Side-chain replacements in a nanobody against a Paenibacillus glyoxalase

The nanobody covers a patch of Paenibacillus glyoxalase where strands bearing aromatic side chains and lysines are bordered by largely polar loops.

Target sequence: MPDLNERTNKLYIKHAVGSRMLLDVSGTQKPFELAECPRGWSFVIEQVDAETVQQLKGCARDLNIFYFVEQPGHPVHKRWFYDKDIPQLHHNAETGCLTIEIDSMMEYNNEKV

Starting nanobody: QVQLQESGGGLVQAGGSLRLSCAASERIFSISALGWYRQAPGKEREFVATIAPNGRTYYADSVKGRFTISRDNAKNTVYLQMNSLKPEDTAVYYCAAHDIDNPGRPSYWGQGTQVTVSS

Predicted starting complex, target first:
């Protein structure tokens, strides 16, 4: 049954300078997993091609990760993930999975009043 | 209502220093990356520096090593310390606020403050 309160998950990886979109992983089906890990937080993202992984690794110290959860009738839940040094990226070329580990997170609300 | 208010501009000799201030409303200060842009006569407005709510800073190549951006959370104020000033730094300096997730176009601008560097 469709749930009118169904969550929409939006995950954006952007470059810190100029906020260029480097990876957009969004949908009602969550094509990534977020979990706690010893370093902080771990994202496992499916189906990331090698060219995109190379681009992300090339600017790793300038990555910002934004995770939004949207539900009808609720404010957007916005989280900003970043690393105080350099996030760790690991790509499994056989499965296409990209793992990103980062150490910092900030919740925020920037909707206008 | 004024959301961002710059101060501290003026006339300074080459090699000198100047500190600009940008006072922001509490809400803008807490949820925005605050920064500085400048516009010289006949030129397009260009990025100078920005500081995110977590304190992380970013600079244009032309000012790295000479300018320092900082924030004072108690005063909701961002500063731009400009050292080793050159005549080409002459411009109107604007404080600007960006959403941290969409900094491609600032949401708010200050009125600008003139910086003039004489040779």
């Amino acid at each position: 049954m469709p749930d009118l309160n169904e969550r929409t998950n939006k995950l954006y990886i952007k470059h810190a300078v100029g906020s260029r979109m480097l990876l957009d992983v969004s949908g009602t089906q969550k094509p990534f997993e977020l979990a706690e890990c010893p370093r902080g937080w771990s994202f496992v993202i499916e189906q990331v091609d090698a060219e995109t992984v190379q681009q992300l690794k090339g600017c790793a110290r300038d990555l910002n990760i934004f995770y939004f959860v949207e539900q009808p009738g609720h404010p957007v839940h916005k989280r900003w993930f970043y690393d105080k040094d350099i996030p760790q990226l690991h790509h499994n070329a056989e499965t296409g999975c990209l793992t990103i580990e980062i150490d910092s997170m900030m919740e925020y609300n920037n909707e206008k009043v | 209502q004024v959301q961002l208010q710059e101060s501290g501009g003026g006339l300074v000799q080459a090699g000198g220093s100047l500190r600009l201030s940008c006072a922001a409303s509490e809400r803008i200060f807490s949820i925005s990356a605050l920064g500085w842009y400048r516009q010289a006569p006949g030129k397009e407005r260009e990025f100078v520096a920005t500081i995110a709510p977590n304190g992380r800073t970013y600079y244009a190549d032309s000012v790295k090593g000479r300018f320092t951006i900082s924030r004072d959370n108690a005063k909701n104020t961002v500063y731009l310390q400009m050292n080793s000033l050159k005549p080409e730094d002459t411009a109107v300096y604007y404080c600007a606020a960006h959403d941290i997730d969409n900094p491609g176009r600032p949401s708010y601008w200050g009125q600008g403050t003139q910086v003039t560097v004489s040779s």

All structures and outcomes here are computed predictions, with no experimental test behind them. Residues are numbered sequentially along each chain, not by an antibody scheme. Each design is made from and compared with the baseline, the best design so far, which is initially the starting nanobody.

What happens when N54W in CDR2 is combined with D101M and P103Y in CDR3? The design ranks lower. In the baseline, N54 rests against target W80 and Y82, D101 forms a salt bridge with target K78, and P103 touches target S19. Methionine cannot form that bridge, and the other replacements add bulk. The variant cannot be placed reliably on the target, however, and no single replacement can be blamed.

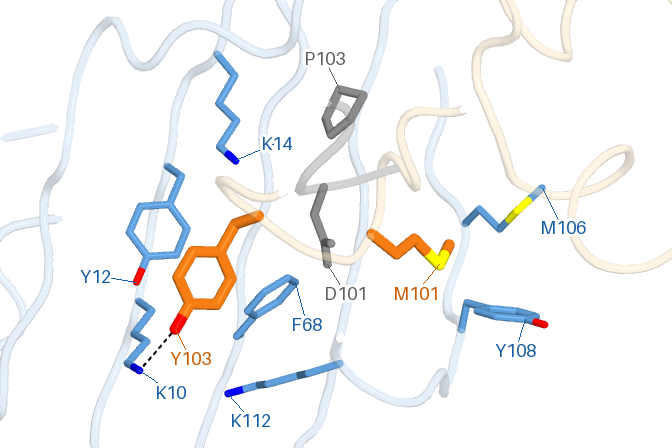
D101M and P103Y near target K14, F68 and Y108, with old side chains gray, new ones orange and target residues blue. These views use one predicted model apiece and draw its polar contacts as dashes; the discussion ignores those that don't recur across predictions.

How does R27S in CDR1 fare? It is predicted to be tolerated, ranking about level with the baseline, which keeps its arginine. R27 hydrogen-bonds to the backbone of target E111, whereas the short serine makes no lasting contact. That bond appears to contribute little in this setting.

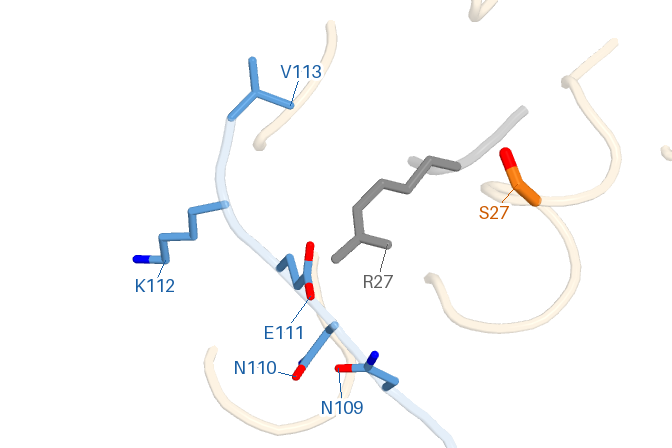
R27S beside the target segment from N109 to V113.

What does Y108Q in the binder's CDR3 do? It is expected to reduce affinity. The binder's tyrosine only grazes target K112, and the glutamine variant has no dependable modelled position, so the contacts do not explain the loss.

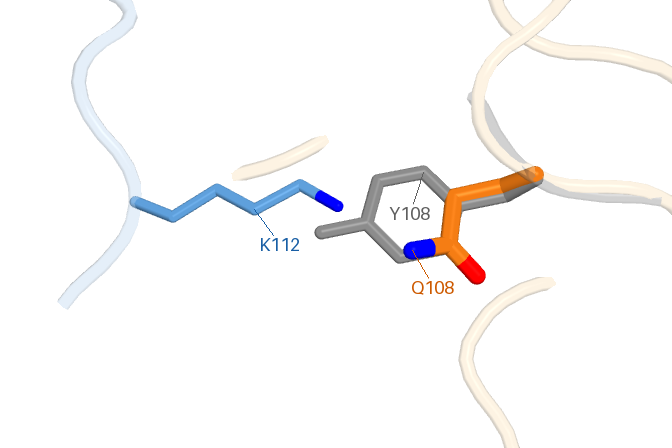
Binder Y108Q, overlaid on the baseline pose, near target K112.

How does D101E in CDR3 compare? It ranks far higher and becomes the baseline. Both acids lie against target F66, F68 and Y108, pair with K78, and hydrogen-bond to Y108 and N110, with a backbone hydrogen bond to K14. The only added contact is between binder P103 and target A16. Glutamate's extra methylene may let the carboxylate meet the same partners with better geometry.

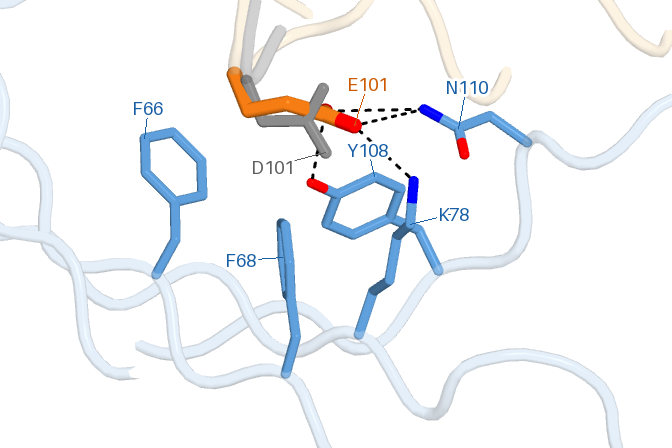
D101E among target F66, F68, K78, Y108 and N110.

What follows from N54V in CDR2? This design is expected to be a much weaker binder. Asparagine lies against target W80 and Y82, while valine leaves the binding arrangement uncertain. The site may need the small, flat, polar amide, which a branched hydrocarbon cannot imitate.

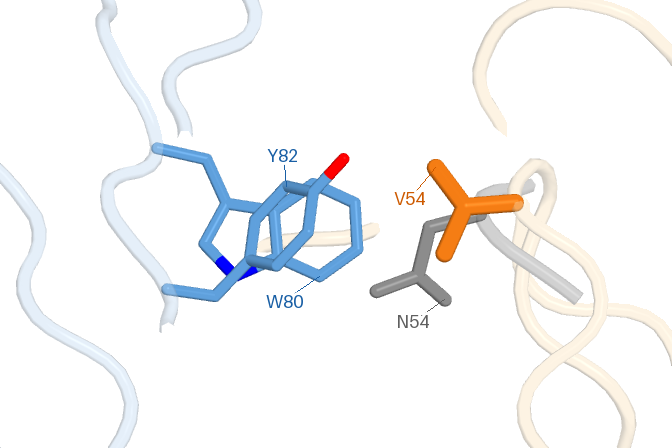
N54V, overlaid on the baseline pose, beside target W80 and Y82.

Where does R27Y in CDR1 rank? It ranks far lower. In this baseline, R27 hydrogen-bonds to the backbone of target N109 and E111, and no trustworthy complex emerges with tyrosine. Since serine is tolerated in the starting nanobody, lost bonds may be only part of the cause: a rigid ring could also be hard to accommodate.

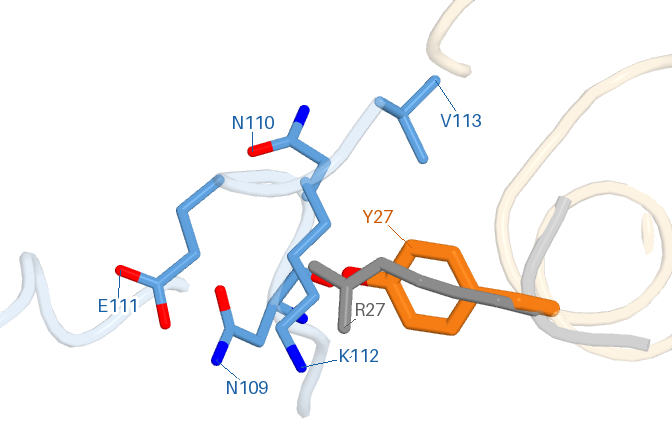
R27Y next to target N109, N110 and E111.

What is the effect of A52Y and R56A in CDR2 with I100M in CDR3? The combination is predicted to be damaging. Y52 meets target W80 more fully than alanine does and hydrogen-bonds to N64, while M100 keeps isoleucine's aromatic partners. But A56 loses arginine's bond to the backbone of target D83, E101 no longer packs against target Y108, and P103 leaves target A16. These losses may outweigh the gains.

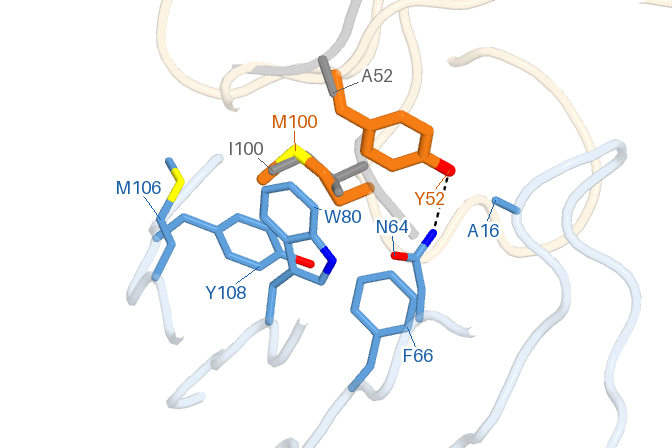
I100M and A52Y with target N64, F66, W80 and Y108.

How does I100L in CDR3 do alone? It is expected to reduce affinity sharply. Like isoleucine, leucine sits against target F66, W80 and Y108. Elsewhere, binder R27 loses its bonds to the backbone of target N109 and E111, and binder D99 its bond to target N110. Moving the side chain's branch point may shift how this baseline meets that target loop.

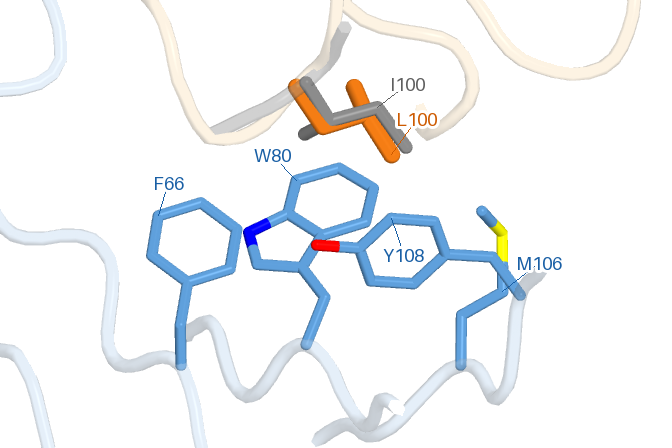
I100L among target F66, W80, M106 and Y108.

What comes of P53V in CDR2? The replacement is predicted to be highly damaging. Proline leans on target W80, and the valine variant cannot be positioned with confidence. Both residues are small and nonpolar, which suggests that proline's ring shape or its restraint on the backbone matters.

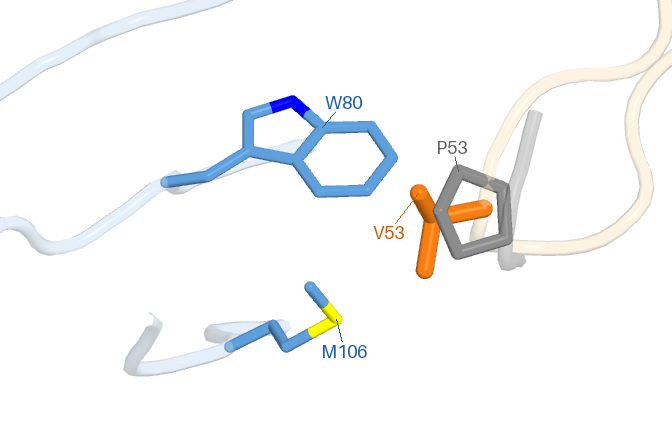
P53V, overlaid on the baseline pose, near target W80 and M106.

What does P103H in CDR3 do? It is predicted to be advantageous and joins E101 in the baseline. Proline touches target A16, V17 and G18; histidine keeps the G18 contact and adds a backbone hydrogen bond with S19. Removing proline frees a backbone amide and loosens the loop, which may help it pair with this target strand.

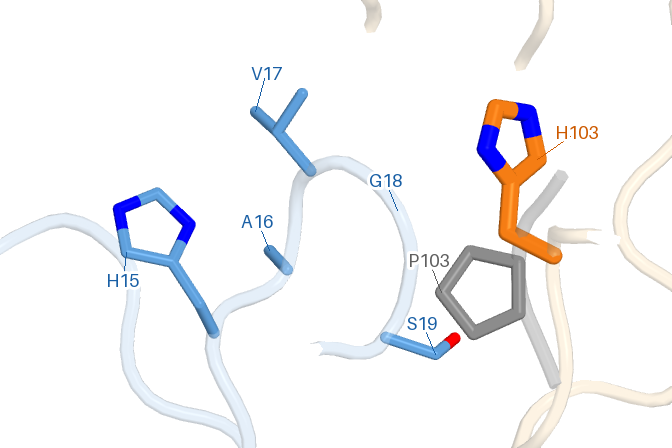
P103H along the target stretch from H15 to S19.

How do R27L and I31L in CDR1 fare with E101D in CDR3? The design ranks far lower, with no reliable placement on the target. Leucine cannot reproduce R27's side-chain hydrogen bonds, I31L reshapes a contact with target N110, and E101D shortens the acid facing target K78. The earlier comparison of the two acids makes E101D a likely contributor, though it is not isolated here.

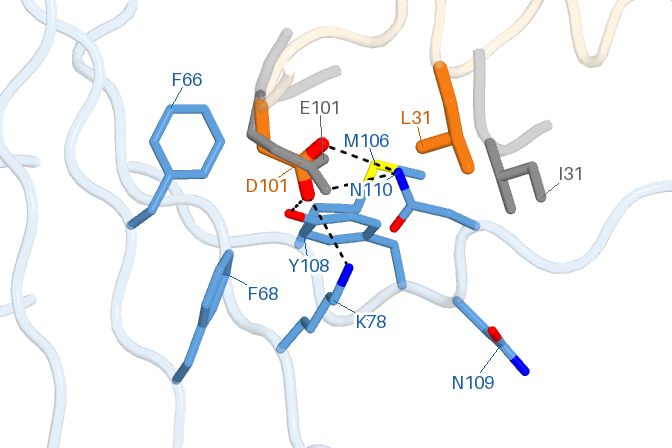
E101D and I31L near target F66, K78, Y108 and N110.

What happens with N54K in CDR2? A much weaker binder is expected. Asparagine fits against target W80 and Y82, whereas the lysine variant's contacts cannot be assigned. Lysine can interact well with aromatic rings, but it may be too long here, or its charge may be unwelcome near target K84.

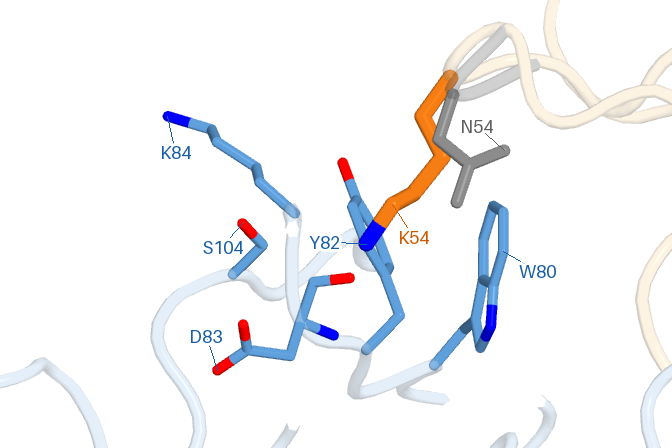
N54K, overlaid on the baseline pose, near target W80, Y82 and K84.

Where does a design with Y58H in CDR2 and N102D and Y108R in CDR3 rank? It falls far below the baseline. H58 keeps tyrosine's contact with target V17 but loses A16, while binder positions 102 and 108 only brush the target before and after. R27 trades its backbone partner E111 for target K112, and E101 loses its bond to target N110. The harm may thus be spread across the interface.

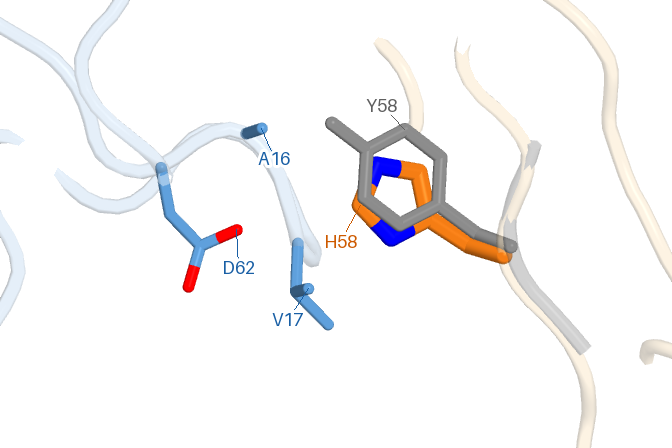
Y58H beside target A16, V17 and D62.

What results from A52M and G55D in CDR2 together with I100L in CDR3? The set is expected to enhance affinity, and all three enter the baseline. Methionine settles against target W80, which alanine scarcely reaches. Position 55 has no persistent contact either way, and L100 retains target F66, W80 and Y108 while giving up M106. Fuller coverage of W80 is a plausible benefit, but this design alone cannot assign credit.

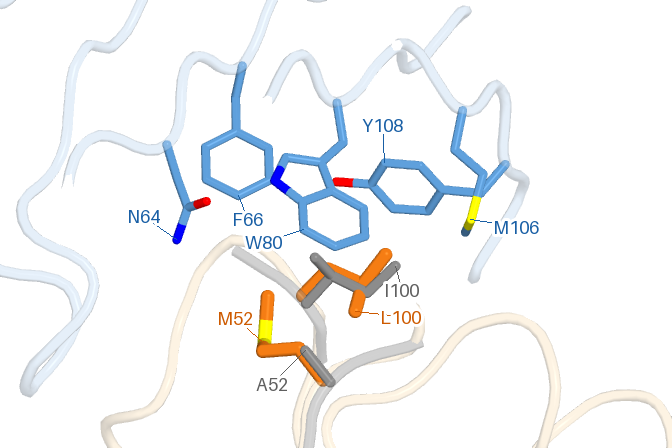
I100L and A52M around target F66, W80, M106 and Y108.

How do E101D, H103L and S107D, all in CDR3, compare? Together they rank lower. D101 stays against target F66 and F68 but forms its salt bridge with K14, while binder D99 takes over target K78 and Y108. At position 103, packing against target S19 gives way to a backbone hydrogen bond. D107 loses serine's faint touch on target K112, and binder Y58 leaves target V17. The rearranged network seems an incomplete substitute for the one around glutamate.

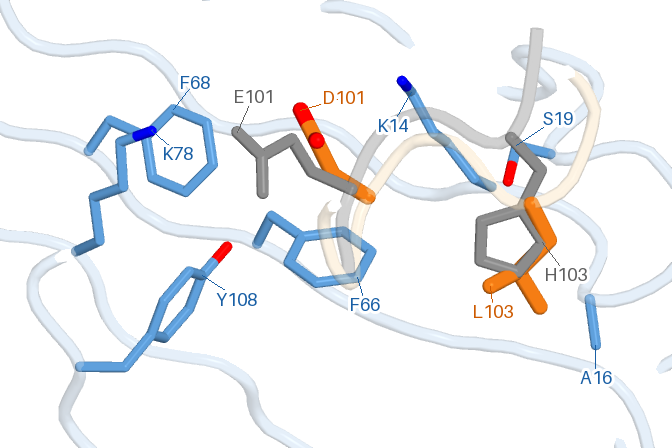
E101D and H103L with target K14, S19, F66, F68 and K78.

What does L100I in CDR3 do to this baseline? It is expected to reduce affinity, so leucine stays. Isoleucine keeps the same aromatic partners and regains target M106, but binder H103 loses its contact with target S19. Leucine is therefore favored here, although it ranks far lower in the earlier background. The preference evidently depends on one or more of binder M52, D55 and H103.

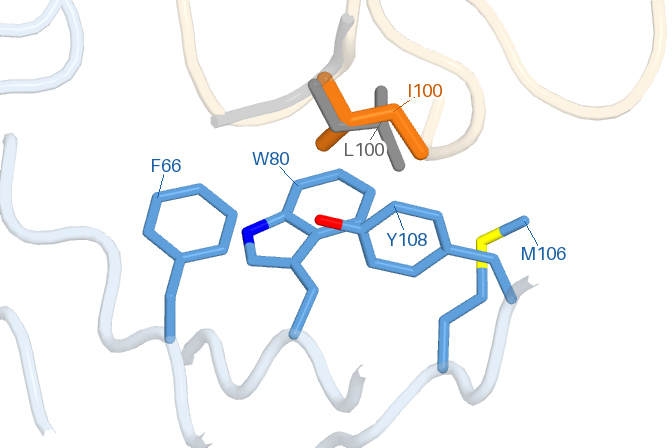
L100I among target F66, W80, M106 and Y108.

What happens when I31Q in CDR1 accompanies P53F and R56Y in CDR2? The set is predicted to be severely damaging. In the baseline, I31 touches target Y108 and N110, P53 meets target W80 and M106, and R56 bonds to the backbone of target R61, D83 and D85. Added bulk and the loss of arginine's hydrogen-bond donors could both matter, but the variant yields no credible complex to examine.

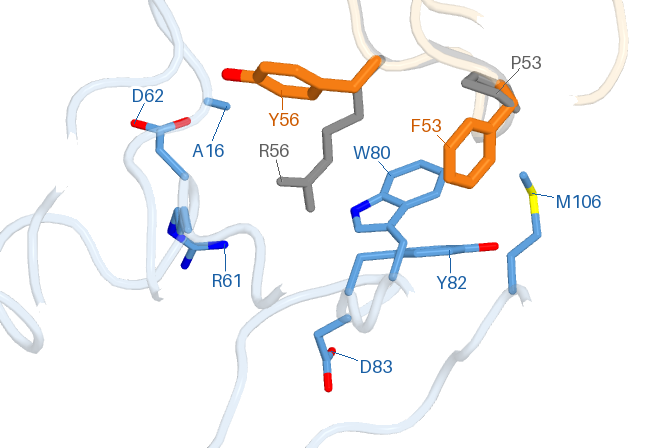
R56Y and P53F, overlaid on the baseline pose, near target R61, W80, D83 and M106.

How does N54Y in CDR2 fare? It ranks far lower. Tyrosine keeps asparagine's contact with target Y82 but loses W80. Along with the valine and lysine results, this suggests a position suited to a compact amide, despite its aromatic surroundings.

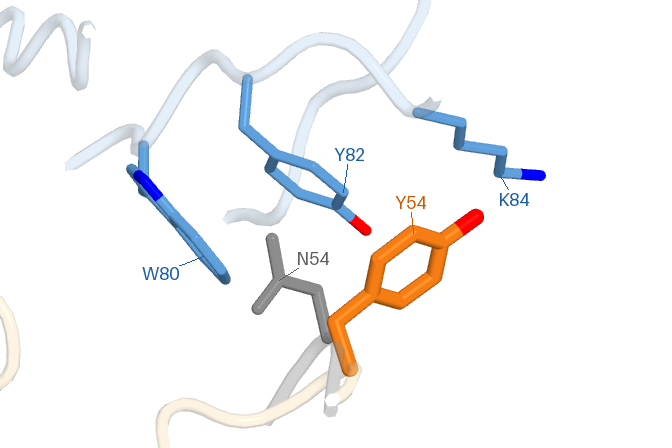
N54Y beside target W80, Y82 and K84.

The best design overall carries A52M, G55D, I100L, D101E and P103H. It ranks far higher than the starting nanobody, and its interface is predicted with confidence.

Its sequence: QVQLQESGGGLVQAGGSLRLSCAASERIFSISALGWYRQAPGKEREFVATIMPNDRTYYADSVKGRFTISRDNAKNTVYLQMNSLKPEDTAVYYCAAHDLENHGRPSYWGQGTQVTVSS

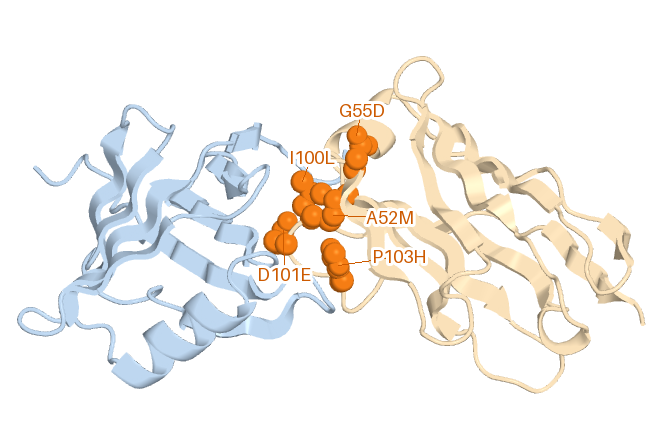
The whole final complex, with the target pale blue, the binder pale orange and side chains that differ from the start as orange spheres.

The predictions favor a binder that covers the target's aromatic strands and hydrogen-bonds to the loops around them. The clearest gain comes from glutamate at binder position 101, lying across target F66, F68 and Y108 and pairing with K78. Position 100 suits a branched hydrophobic residue against target F66, W80 and Y108: leucine alongside binder M52, D55 and H103, but isoleucine without them. At 103, histidine is preferred to proline near target S19.

In CDR2, the favored arrangement surrounds target W80 with M52, P53 and N54, while R56 bonds to the target backbone and Y58 covers target A16 and V17. In CDR1, R27 and I31 meet the target loop around N110. Support for binder positions 31, 52, 55, 56 and 58 comes only from combined replacements. The predictions argue against valine, lysine or tyrosine at binder position 54, valine at 53, tyrosine at 27, the shorter acid at 101, and glutamine in place of the binder's own Y108.